# Reading a Nanobody Interface: Side Chains Against a Bacterial Gene Expression Modulator

The target is the gene expression modulator from Enterobacterales, a small, largely helical bacterial protein; the sequence may be one domain of it. The binder is a nanobody, a single antibody domain that grips mainly through three loops, CDR1 to CDR3. Every structure and outcome here is computed, and none has been measured.

Target sequence: MQYARTMTKKDWLYILRQLRHKESLEKIIDKKNYELSDAELAVFWGAADHRLAELITGTLYDHVPVEIWRHVR

Starting design: QVQLVESGGGLVQAGGSLRLSCAVSGRSISRYSMGWFRQAPGKEREFVAGIRYRNGETYVADSAKGRFTISRDNAKNSVYLQMDSLKPEDTALYYCAARRPLKLRNIDDEEYYSYWGQGTQVTVSS

Backbone model:
């Protein structure tokens, strides 16, 4: 994507929400991990975590509830 | 494409110290969360220490707290495990591993580590 360095978390989440399965999400994660700079990856990983939470819980969120993160070490 | 090679293992007396190194090639370690695992004969592989990509936060298993420290050196593309106050119970084959930095998966969850080294043997004599 020509605009990867200017992408927000929201922009990434919109793209990642087209993916319905963890396997598809993993493929995009691998590709973006290869393509993006470290700064761009920081934003992307926020969106990837958000979408993973949605796929695991079966629920779409505007903001992932704090309880989901609090028990992750 | 990511390759990990552990070194620094050996034979050491109880109470001694060792520093394990994990040299990473193919990709920058800045792109992964990293962990150390160990496996003693007849036991399941267990988490020892990890360092998260995003915030650099470190985690050490209860059995090693206060004795082991994980660190990374981006310039050398390497991860280290400083092991102090070694006990015979620390005898094991030690593995370096890398995973995608997904927050919802605990750093100690072996299932999410995609890349593994061959291991380096640590033997602690009494």
């Amino acid at each position: 994507m020509q605009y990867a360095r200017t992408m927000t978390k929201k922009d990434w989440l919109y793209i990642l929400r087209q993916l319905r399965h963890k396997e598809s999400l993993e493929k995009i994660i691998d590709k973006k991990n290869y393509e993006l700079s470290d700064a761009e990856l920081a934003v992307f990983w926020g969106a990837a975590d958000h979408r993973l939470a949605e796929l695991i819980t079966g629920t779409l969120y505007d903001h992932v509830p704090v309880e989901i993160w609090r028990h992750v070490r | 494409q990511v390759q990990l090679v552990e070194s620094g293992g050996g034979l050491v007396q109880a109470g001694g110290s060792l520093r394990l190194s994990c040299a990473v090639s193919g990709r920058s370690i800045s792109r992964y969360s990293m962990g150390w695992f160990r496996q003693a004969p007849g036991k399941e592989r267990e988490f020892v220490a990890g360092i998260r990509y995003r915030n650099g936060e470190t985690y050490v298993a209860d059995s090693a707290k206060g004795r082991f420290t994980i660190s990374r050196d981006n310039a050398k593309n390497s991860v280290y495990l400083q092991m102090d106050s070694l006990k015979p119970e620390d005898t094991a084959l030690y593995y370096c591993a890398a995973r995608r930095p997904l927050k919802l998966r605990n750093i100690d969850d072996e299932e999410y580590y995609s890349y593994w080294g061959q291991g380096t043997q640590v033997t602690v004599s009494s």

Numbering runs sequentially along each chain as shown. In the starting model, CDR1 of the binder sits by the target's N33 to L41 stretch, where binder R31 forms a salt bridge with target D38 and binder R27 lies against target Y34. CDR2 reaches target W45 through binder Y53 and target R73 through binder R52 and Y59. CDR3 covers the most ground: binder R100 pairs with target D30, binder L104 sits among target L52, A53, I68 and W69, and binder R105 lies near target K22, which carries the same charge.

Each round changes one or two binder residues in the template, the best design so far. Try to guess each answer before reading it.

## Round 1: Y59->S and P101->S

Q: Binder Y59 in CDR2 rests on target R73, and binder P101 in CDR3 rests on target W45. What happens when both become serine?

A: The pair comes out behind in the prediction, so the template stays. Neither serine gets a trustworthy placement. Serine is small and polar, so it probably covers R73 and W45 less well, but the round cannot say which substitution matters more.

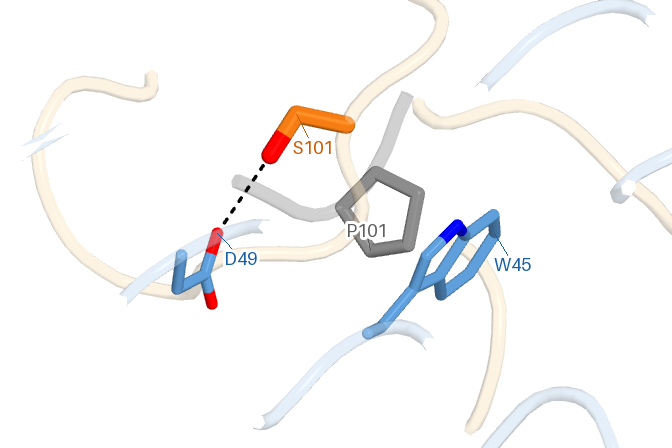
Close-up of P101->S near target W45 and D49, with the old side chain in gray, the new one in orange and the target's residues in blue. Dashes in these pictures mark polar contacts in a single prediction; some don't hold up in repeat predictions, and the text doesn't count them.

## Round 2: R100->L and K103->R

Q: Both residues are in CDR3. Binder R100 touches target I29, D30 and W45 and has a salt bridge with D30. Binder K103 makes a backbone hydrogen bond to target D49 and touches D49 and W69. Does this pair help?

A: It comes out ahead in the prediction and becomes the template. L100 gives up the salt bridge but touches I29, D30, N33 and W45, while R103 keeps the backbone bond and the W69 contact. Binder Y115 also gains a hydrogen bond to D30. A greasy side chain may suit I29 and W45 better than a charged one, though the two substitutions are not separated.

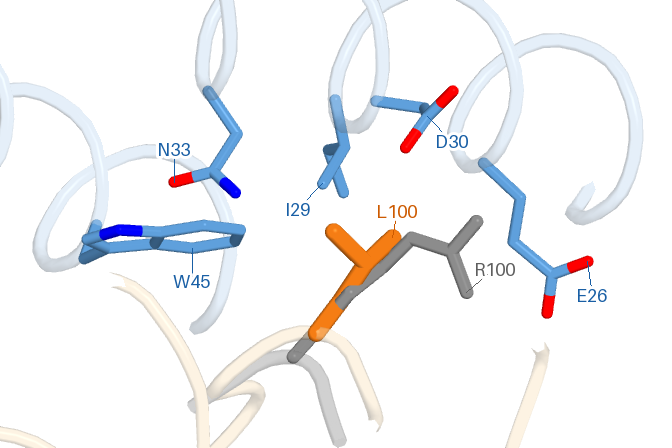
Close-up of R100->L with target E26, I29, D30, N33 and W45.

## Round 3: Y53->D

Q: Binder Y53 in CDR2 lies against target W45, one aromatic ring near another. What if it becomes a small, negatively charged aspartate?

A: The variant is a better predicted binder and is carried forward. D53 itself has no steady contact with the target; instead, neighboring binder R54 now rests on W45. Perhaps the smaller residue leaves room for R54, but the contacts alone do not settle it.

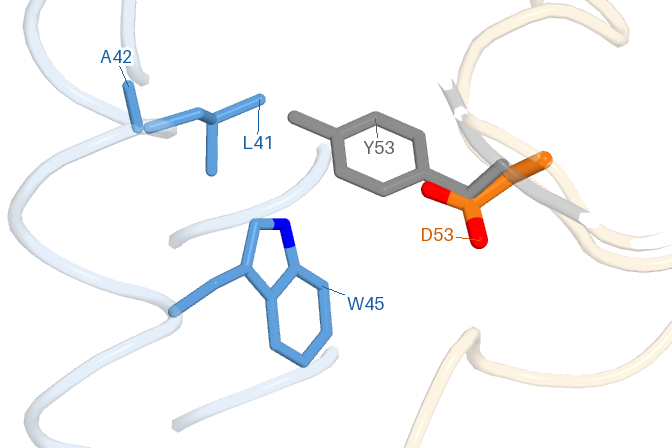
Close-up of Y53->D with target L41, A42 and W45.

## Round 4: L100->I and N106->T

Q: In CDR3, binder L100 now touches target I29, D30 and N33, and binder N106 hydrogen-bonds to the backbone of target R73. How does the template respond to isoleucine and threonine here?

A: This pair comes out ahead in the prediction and is the new template. I100 touches E26, I29 and D30, and T106 rests on R73 without the old hydrogen bond. These are modest shifts that do not clearly explain the gain, and neither substitution can claim it alone.

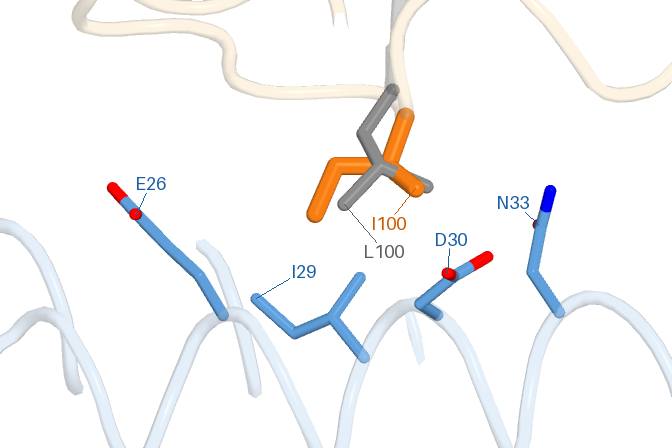
Close-up of L100->I with target E26, I29, D30 and N33.

## Round 5: L104->Y

Q: Binder L104 in CDR3 sits in a nonpolar pocket of target L52, A53, I56, I68 and W69. Can tyrosine fill the same space?

A: By a wide margin, this is a poorer predicted binder, and the template stays. Y104 still touches A53, I56, I68 and W69 but loses L52. Tyrosine is larger and carries a polar hydroxyl, which likely fits this greasy pocket badly.

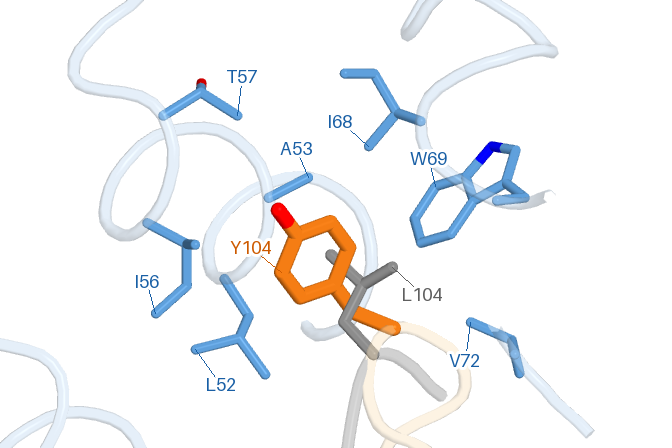
Close-up of L104->Y with target L52, A53, I56, T57, I68, W69 and V72.

## Round 6: I107->M

Q: Binder I107 in CDR3 only grazes target R73. Does a longer, more flexible methionine do better?

A: It comes out behind in the prediction, and the template is kept. M107 grazes R73 just as lightly. Elsewhere, binder L102 picks up I29 and binder R105 picks up L52, while binder R103 loses its side-chain contact with D49. That mixed picture does not explain the result.

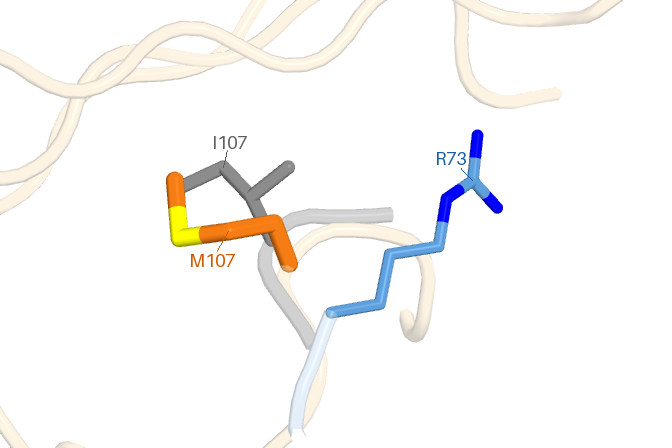
Close-up of I107->M with target R73.

## Round 7: L104->G and Y115->L

Q: Binder L104 fills the pocket of target L52, A53, I56, I68 and W69, and binder Y115, also in CDR3, hydrogen-bonds to target D30. What if the first loses its side chain and the second its hydroxyl?

A: The double variant falls far behind in the prediction and is dropped. Neither new residue is placed reliably. Glycine has no side chain to fill a pocket, and leucine's cannot hydrogen-bond to D30, so either change could contribute.

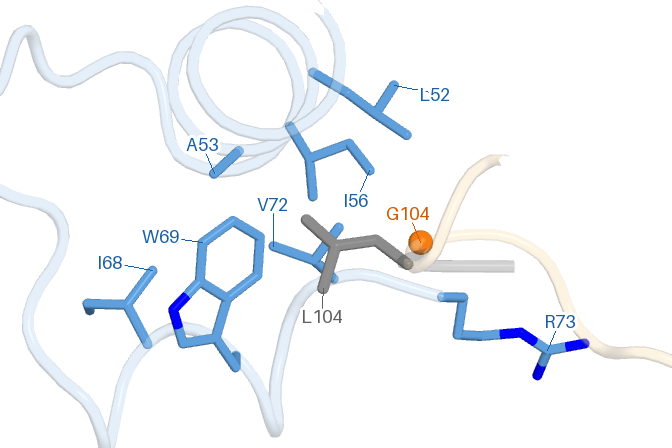
Close-up of L104->G with target L52, A53, I56, I68, W69, V72 and R73.

## Round 8: R31->D

Q: Binder R31 in CDR1 is heavily engaged. Its side chain hydrogen-bonds to the backbone of target N33 and L36, pairs with D38 and touches L41, and its own backbone bonds to N33. What does reversing its charge do?

A: The result is a much poorer predicted binder, so the template stands. D31 has no dependable position in the model. A negative side chain facing D38 should repel it where arginine attracts, which is the likely reason.

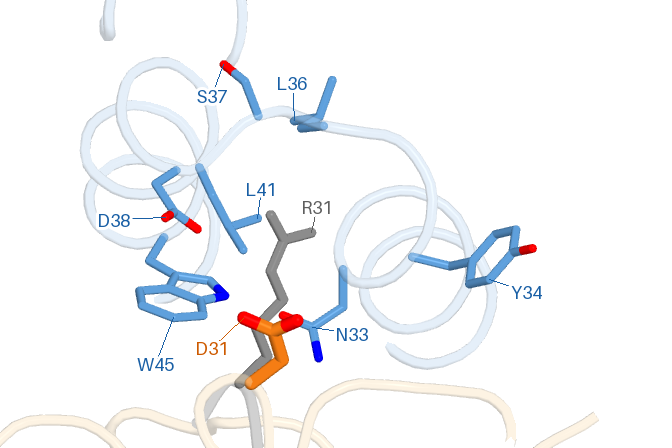
Close-up of R31->D, laid onto the earlier design's pose, with target N33, Y34, L36, S37, D38, L41 and W45.

## Round 9: R27->N and R52->I

Q: Binder R27 in CDR1 has a salt bridge with target D30 and touches Y34. Binder R52 in CDR2 hydrogen-bonds to the backbone of target R73. Are these two arginines replaceable?

A: Together the substitutions come out behind in the prediction, and the template remains. N27 hydrogen-bonds to the backbone of N33 instead, and I52 only brushes R73. New CDR3 contacts with I29 and V72 do not make up the difference. Losing the charge pair and a hydrogen bond may be the cost, with the shares unknown.

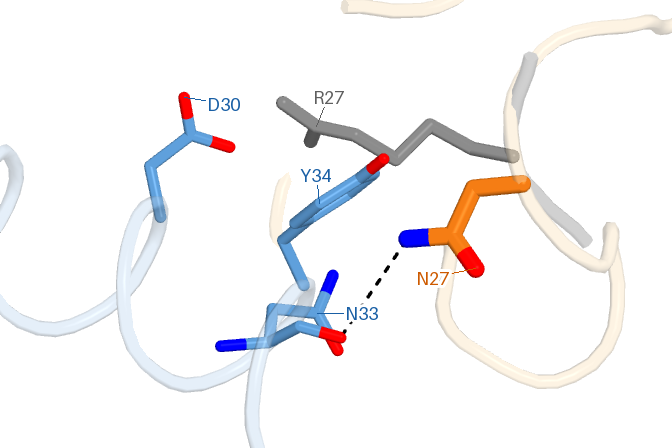
Close-up of R27->N with target D30, N33 and Y34.

## Round 10: R31->W and Y115->R

Q: Binder R31 holds target N33, L36, D38 and L41 as before, and binder Y115 hydrogen-bonds to target D30. Could a large aromatic at 31 and a positive charge at 115 serve instead?

A: The pair is a far poorer predicted binder and is not kept. Neither new side chain is located with confidence. Tryptophan has no charge to pair with D38, which may matter, but the effect of Y115->R is not isolated.

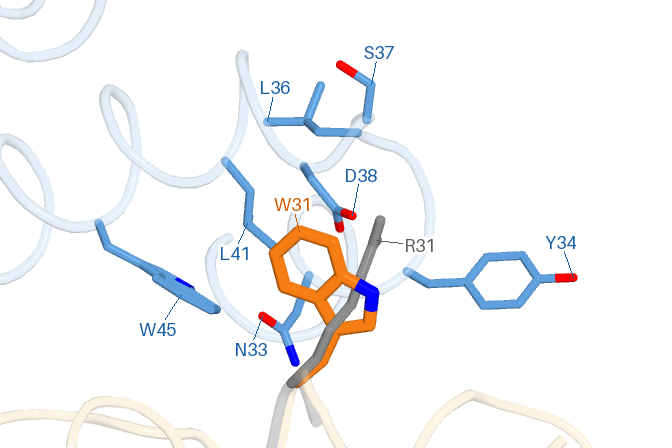
Close-up of R31->W, laid onto the earlier design's pose, with target N33, Y34, L36, S37, D38, L41 and W45.

## Round 11: Y32->I and R54->L

Q: Binder Y32 in CDR1 has only a light touch on target N33. Binder R54 in CDR2 rests on target W45 and has a salt bridge with D49. What if both become aliphatic?

A: The double variant lands far behind in the prediction, leaving the template unchanged. The model is unsure where either new residue sits. Leucine cannot form a salt bridge with D49, a plausible part of the loss, though Y32->I may share in it.

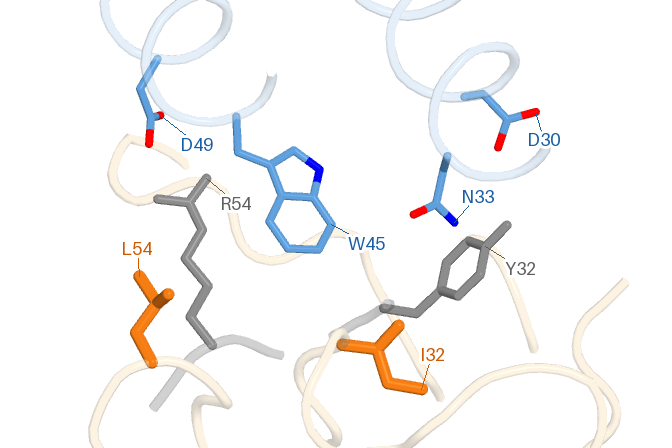
Close-up of R54->L and Y32->I with target D30, N33, W45 and D49.

## Round 12: R103->P

Q: Binder R103 in CDR3 makes a backbone hydrogen bond to target D49 and touches D49 and W69. How does proline fare there?

A: Much worse: it is a far poorer predicted binder, and the template holds. P103 has no reliable placement. Proline is rigid and has less capacity for backbone hydrogen bonding, so the link to D49 is probably hard to keep.

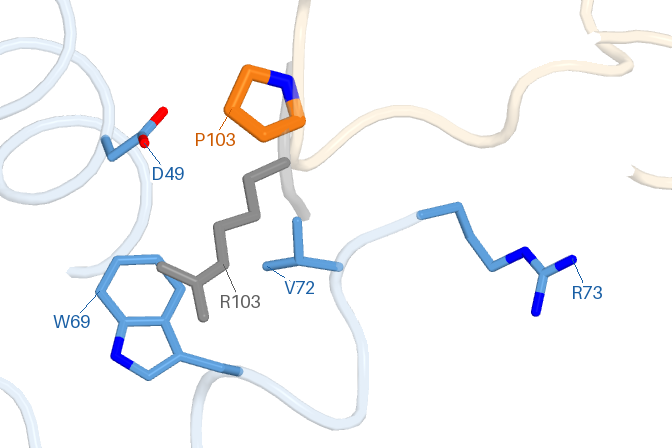
Close-up of R103->P with target D49, W69, V72 and R73.

## Round 13: D53->G and I100->R

Q: Binder D53 has no steady contact with the target, while binder I100 touches target E26, I29 and D30. What if 53 becomes glycine and 100 becomes arginine again?

A: The pair comes out behind in the prediction, and the template stays. R100 does form a salt bridge with D30 and touches E26 and I29, but binder Y115 loses its hydrogen bond to D30. One salt bridge may not repay that loss, although D53->G could also play a part.

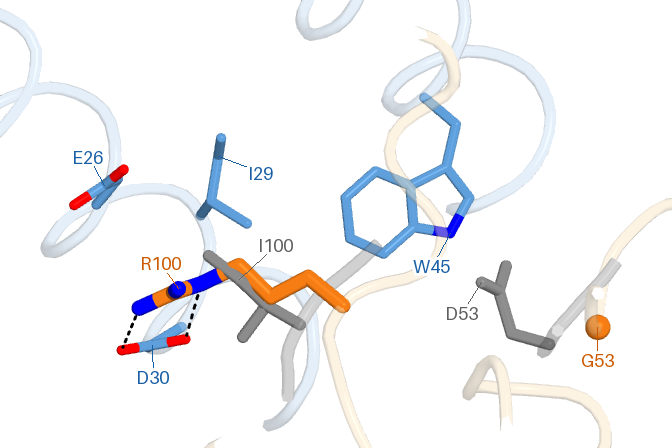
Close-up of I100->R and D53->G with target E26, I29, D30 and W45.

## Round 14: P101->R and L102->V

Q: In CDR3, binder P101 rests on target W45 and its neighbor L102 touches E26. Does a charged residue followed by a smaller aliphatic one work?

A: This pair is a much poorer predicted binder and is set aside. Neither residue is confidently positioned. A long charged side chain may suit the W45 contact less than compact proline does, but the two effects cannot be separated.

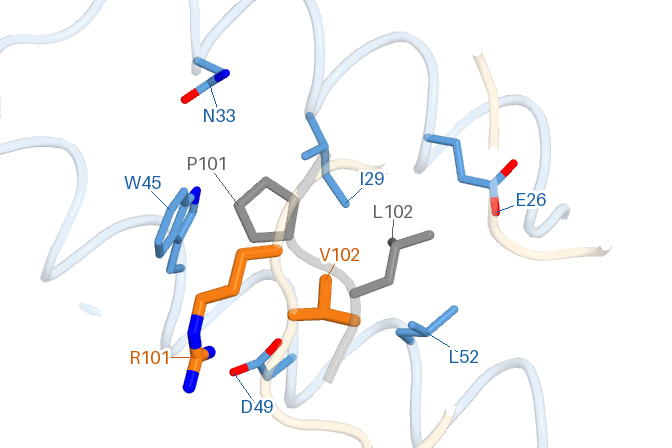
Close-up of L102->V and P101->R with target E26, I29, N33, W45, D49 and L52.

## Round 15: T106->M and I107->L

Q: Binder T106 rests on target R73, and binder I107 only grazes it. Do two larger or reshaped nonpolar side chains improve this edge?

A: They leave the design far behind in the prediction, so the template is retained. M106 still touches R73, and L107 gains both contact and a backbone-to-backbone hydrogen bond with it. However, binder D108 loses its salt bridge with R73, which may offset those gains.

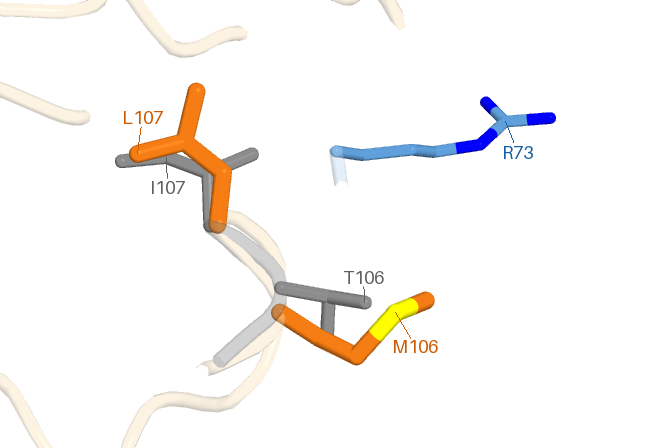
Close-up of T106->M and I107->L with target R73.

## Round 16: Y32->Q and Y59->D

Q: Binder Y32 lightly touches target N33, and binder Y59 rests on target R73. Can polar glutamine and charged aspartate take over?

A: The outcome is a far poorer predicted binder, and the template is unchanged. Neither new side chain is placed with any certainty. Both substitutions remove an aromatic ring, a likely loss of contact surface, even though D59 could in principle attract R73.

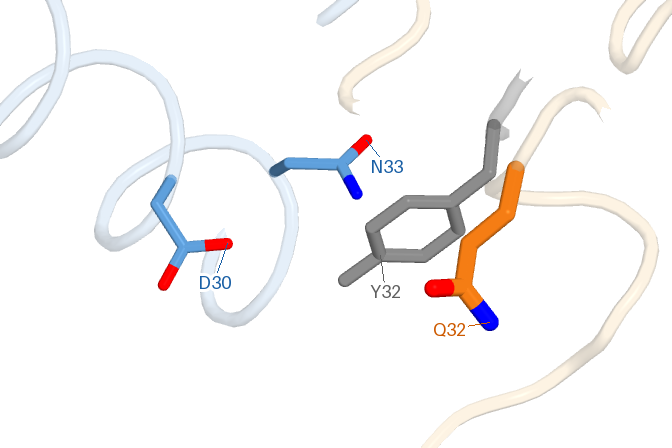
Close-up of Y32->Q with target D30 and N33.

## Round 17: R105->Y

Q: Binder R105 in CDR3 has only loose contact with target K22, E26, L52, I56 and V72. What does an uncharged aromatic do there?

A: It comes out ahead in the prediction and becomes the template. Y105 hydrogen-bonds to E26 and rests on E26 and L52. In CDR1, binder R31 and Y32 both gain contact with N33, and Y32 hydrogen-bonds to D30; binder L102 loses E26 and R103 loses its D49 side-chain contact. Removing a positive charge near K22 while adding a ring probably helps.

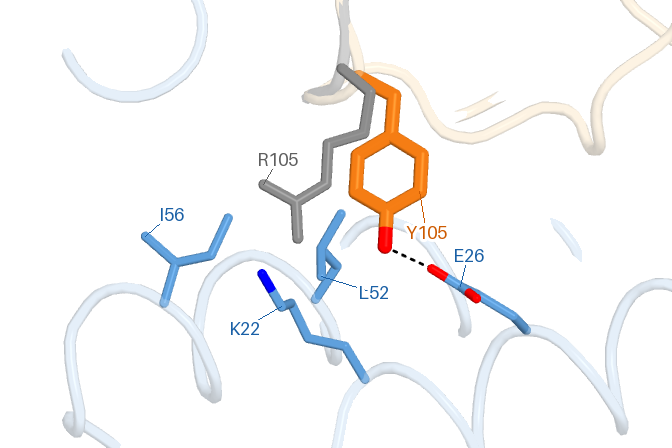
Close-up of R105->Y with target K22, E26, L52 and I56.

## Round 18: R52->N and R99->G

Q: Binder R52 hydrogen-bonds to the backbone of target R73, while binder R99 in CDR3 has no steady contact with the target. Can both be trimmed?

A: The trimmed pair is a far poorer predicted binder, so the template stays. N52 only brushes R73, and contacts slip elsewhere: R31 with W45, Y32 with N33, and I100 with E26. The shorter side chain at 52 may reach less well, but R99->G is not ruled out as a cause.

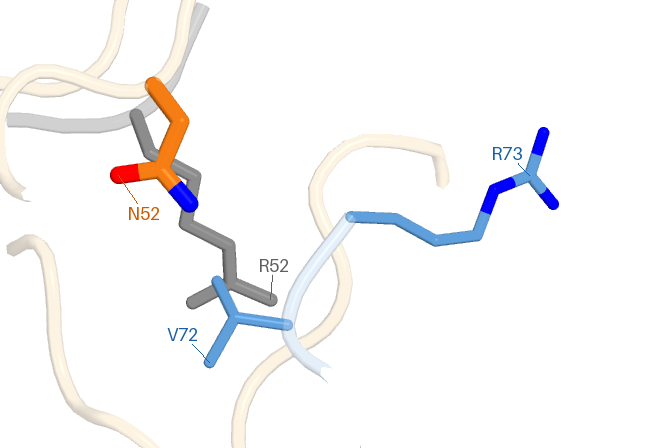
Close-up of R52->N with target V72 and R73.

## The design that leads

The best design overall is the template from Round 17. It carries Y53->D, R100->I, K103->R, R105->Y and N106->T relative to the start, and it is a far better predicted binder than the starting design. Its modelled interface is only moderately confident.

Final design: QVQLVESGGGLVQAGGSLRLSCAVSGRSISRYSMGWFRQAPGKEREFVAGIRDRNGETYVADSAKGRFTISRDNAKNSVYLQMDSLKPEDTALYYCAARIPLRLYTIDDEEYYSYWGQGTQVTVSS

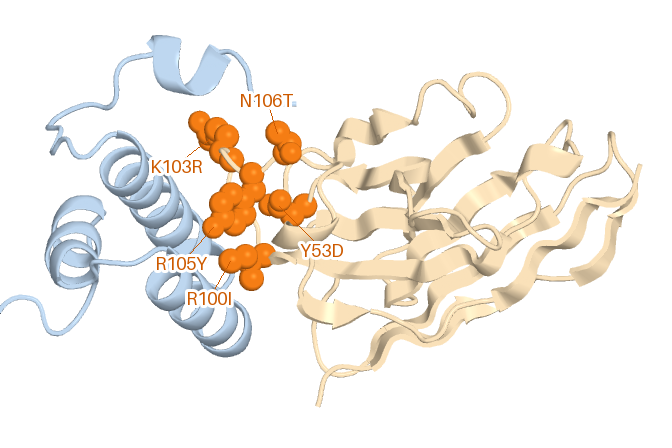
The whole final complex, with the target in pale blue, the binder in pale orange, and the side chains that differ from the start as orange spheres.

## What this target wants from a binder

The predictions favor a greasy anchor at binder 104, where leucine fills the pocket of target L52, A53, I56, I68 and W69. Tyrosine alone is costly there, and glycine fares badly in a pair. Beside it, position 103 favors a residue that keeps the backbone bond to D49; proline is best avoided.

At position 31, arginine suits target D38 and the backbone of N33 and L36. Aspartate alone is heavily penalized, and tryptophan fails in a pair. Arginines at 27, 52 and 54 also look worth keeping, though each was replaced only alongside another residue.

Near target I29 and D30, position 100 appears to prefer an aliphatic side chain over arginine, though always in paired tests. At 105, tyrosine has clearer support: changed alone, it gains target E26 and removes a positive charge near K22. Aspartate at 53 is also favored over tyrosine on its own, without touching the target.

More tentatively, the predictions favor keeping Y32, Y59, P101, L102 and Y115, whose replacements all came in losing pairs. Close to target R73, isoleucine at 107 beats methionine, and threonine at 106 belongs to a winning pair. The broad pattern is to match charge with charge, fill the nonpolar pocket snugly, and not count on an added contact to mean a better predicted binder.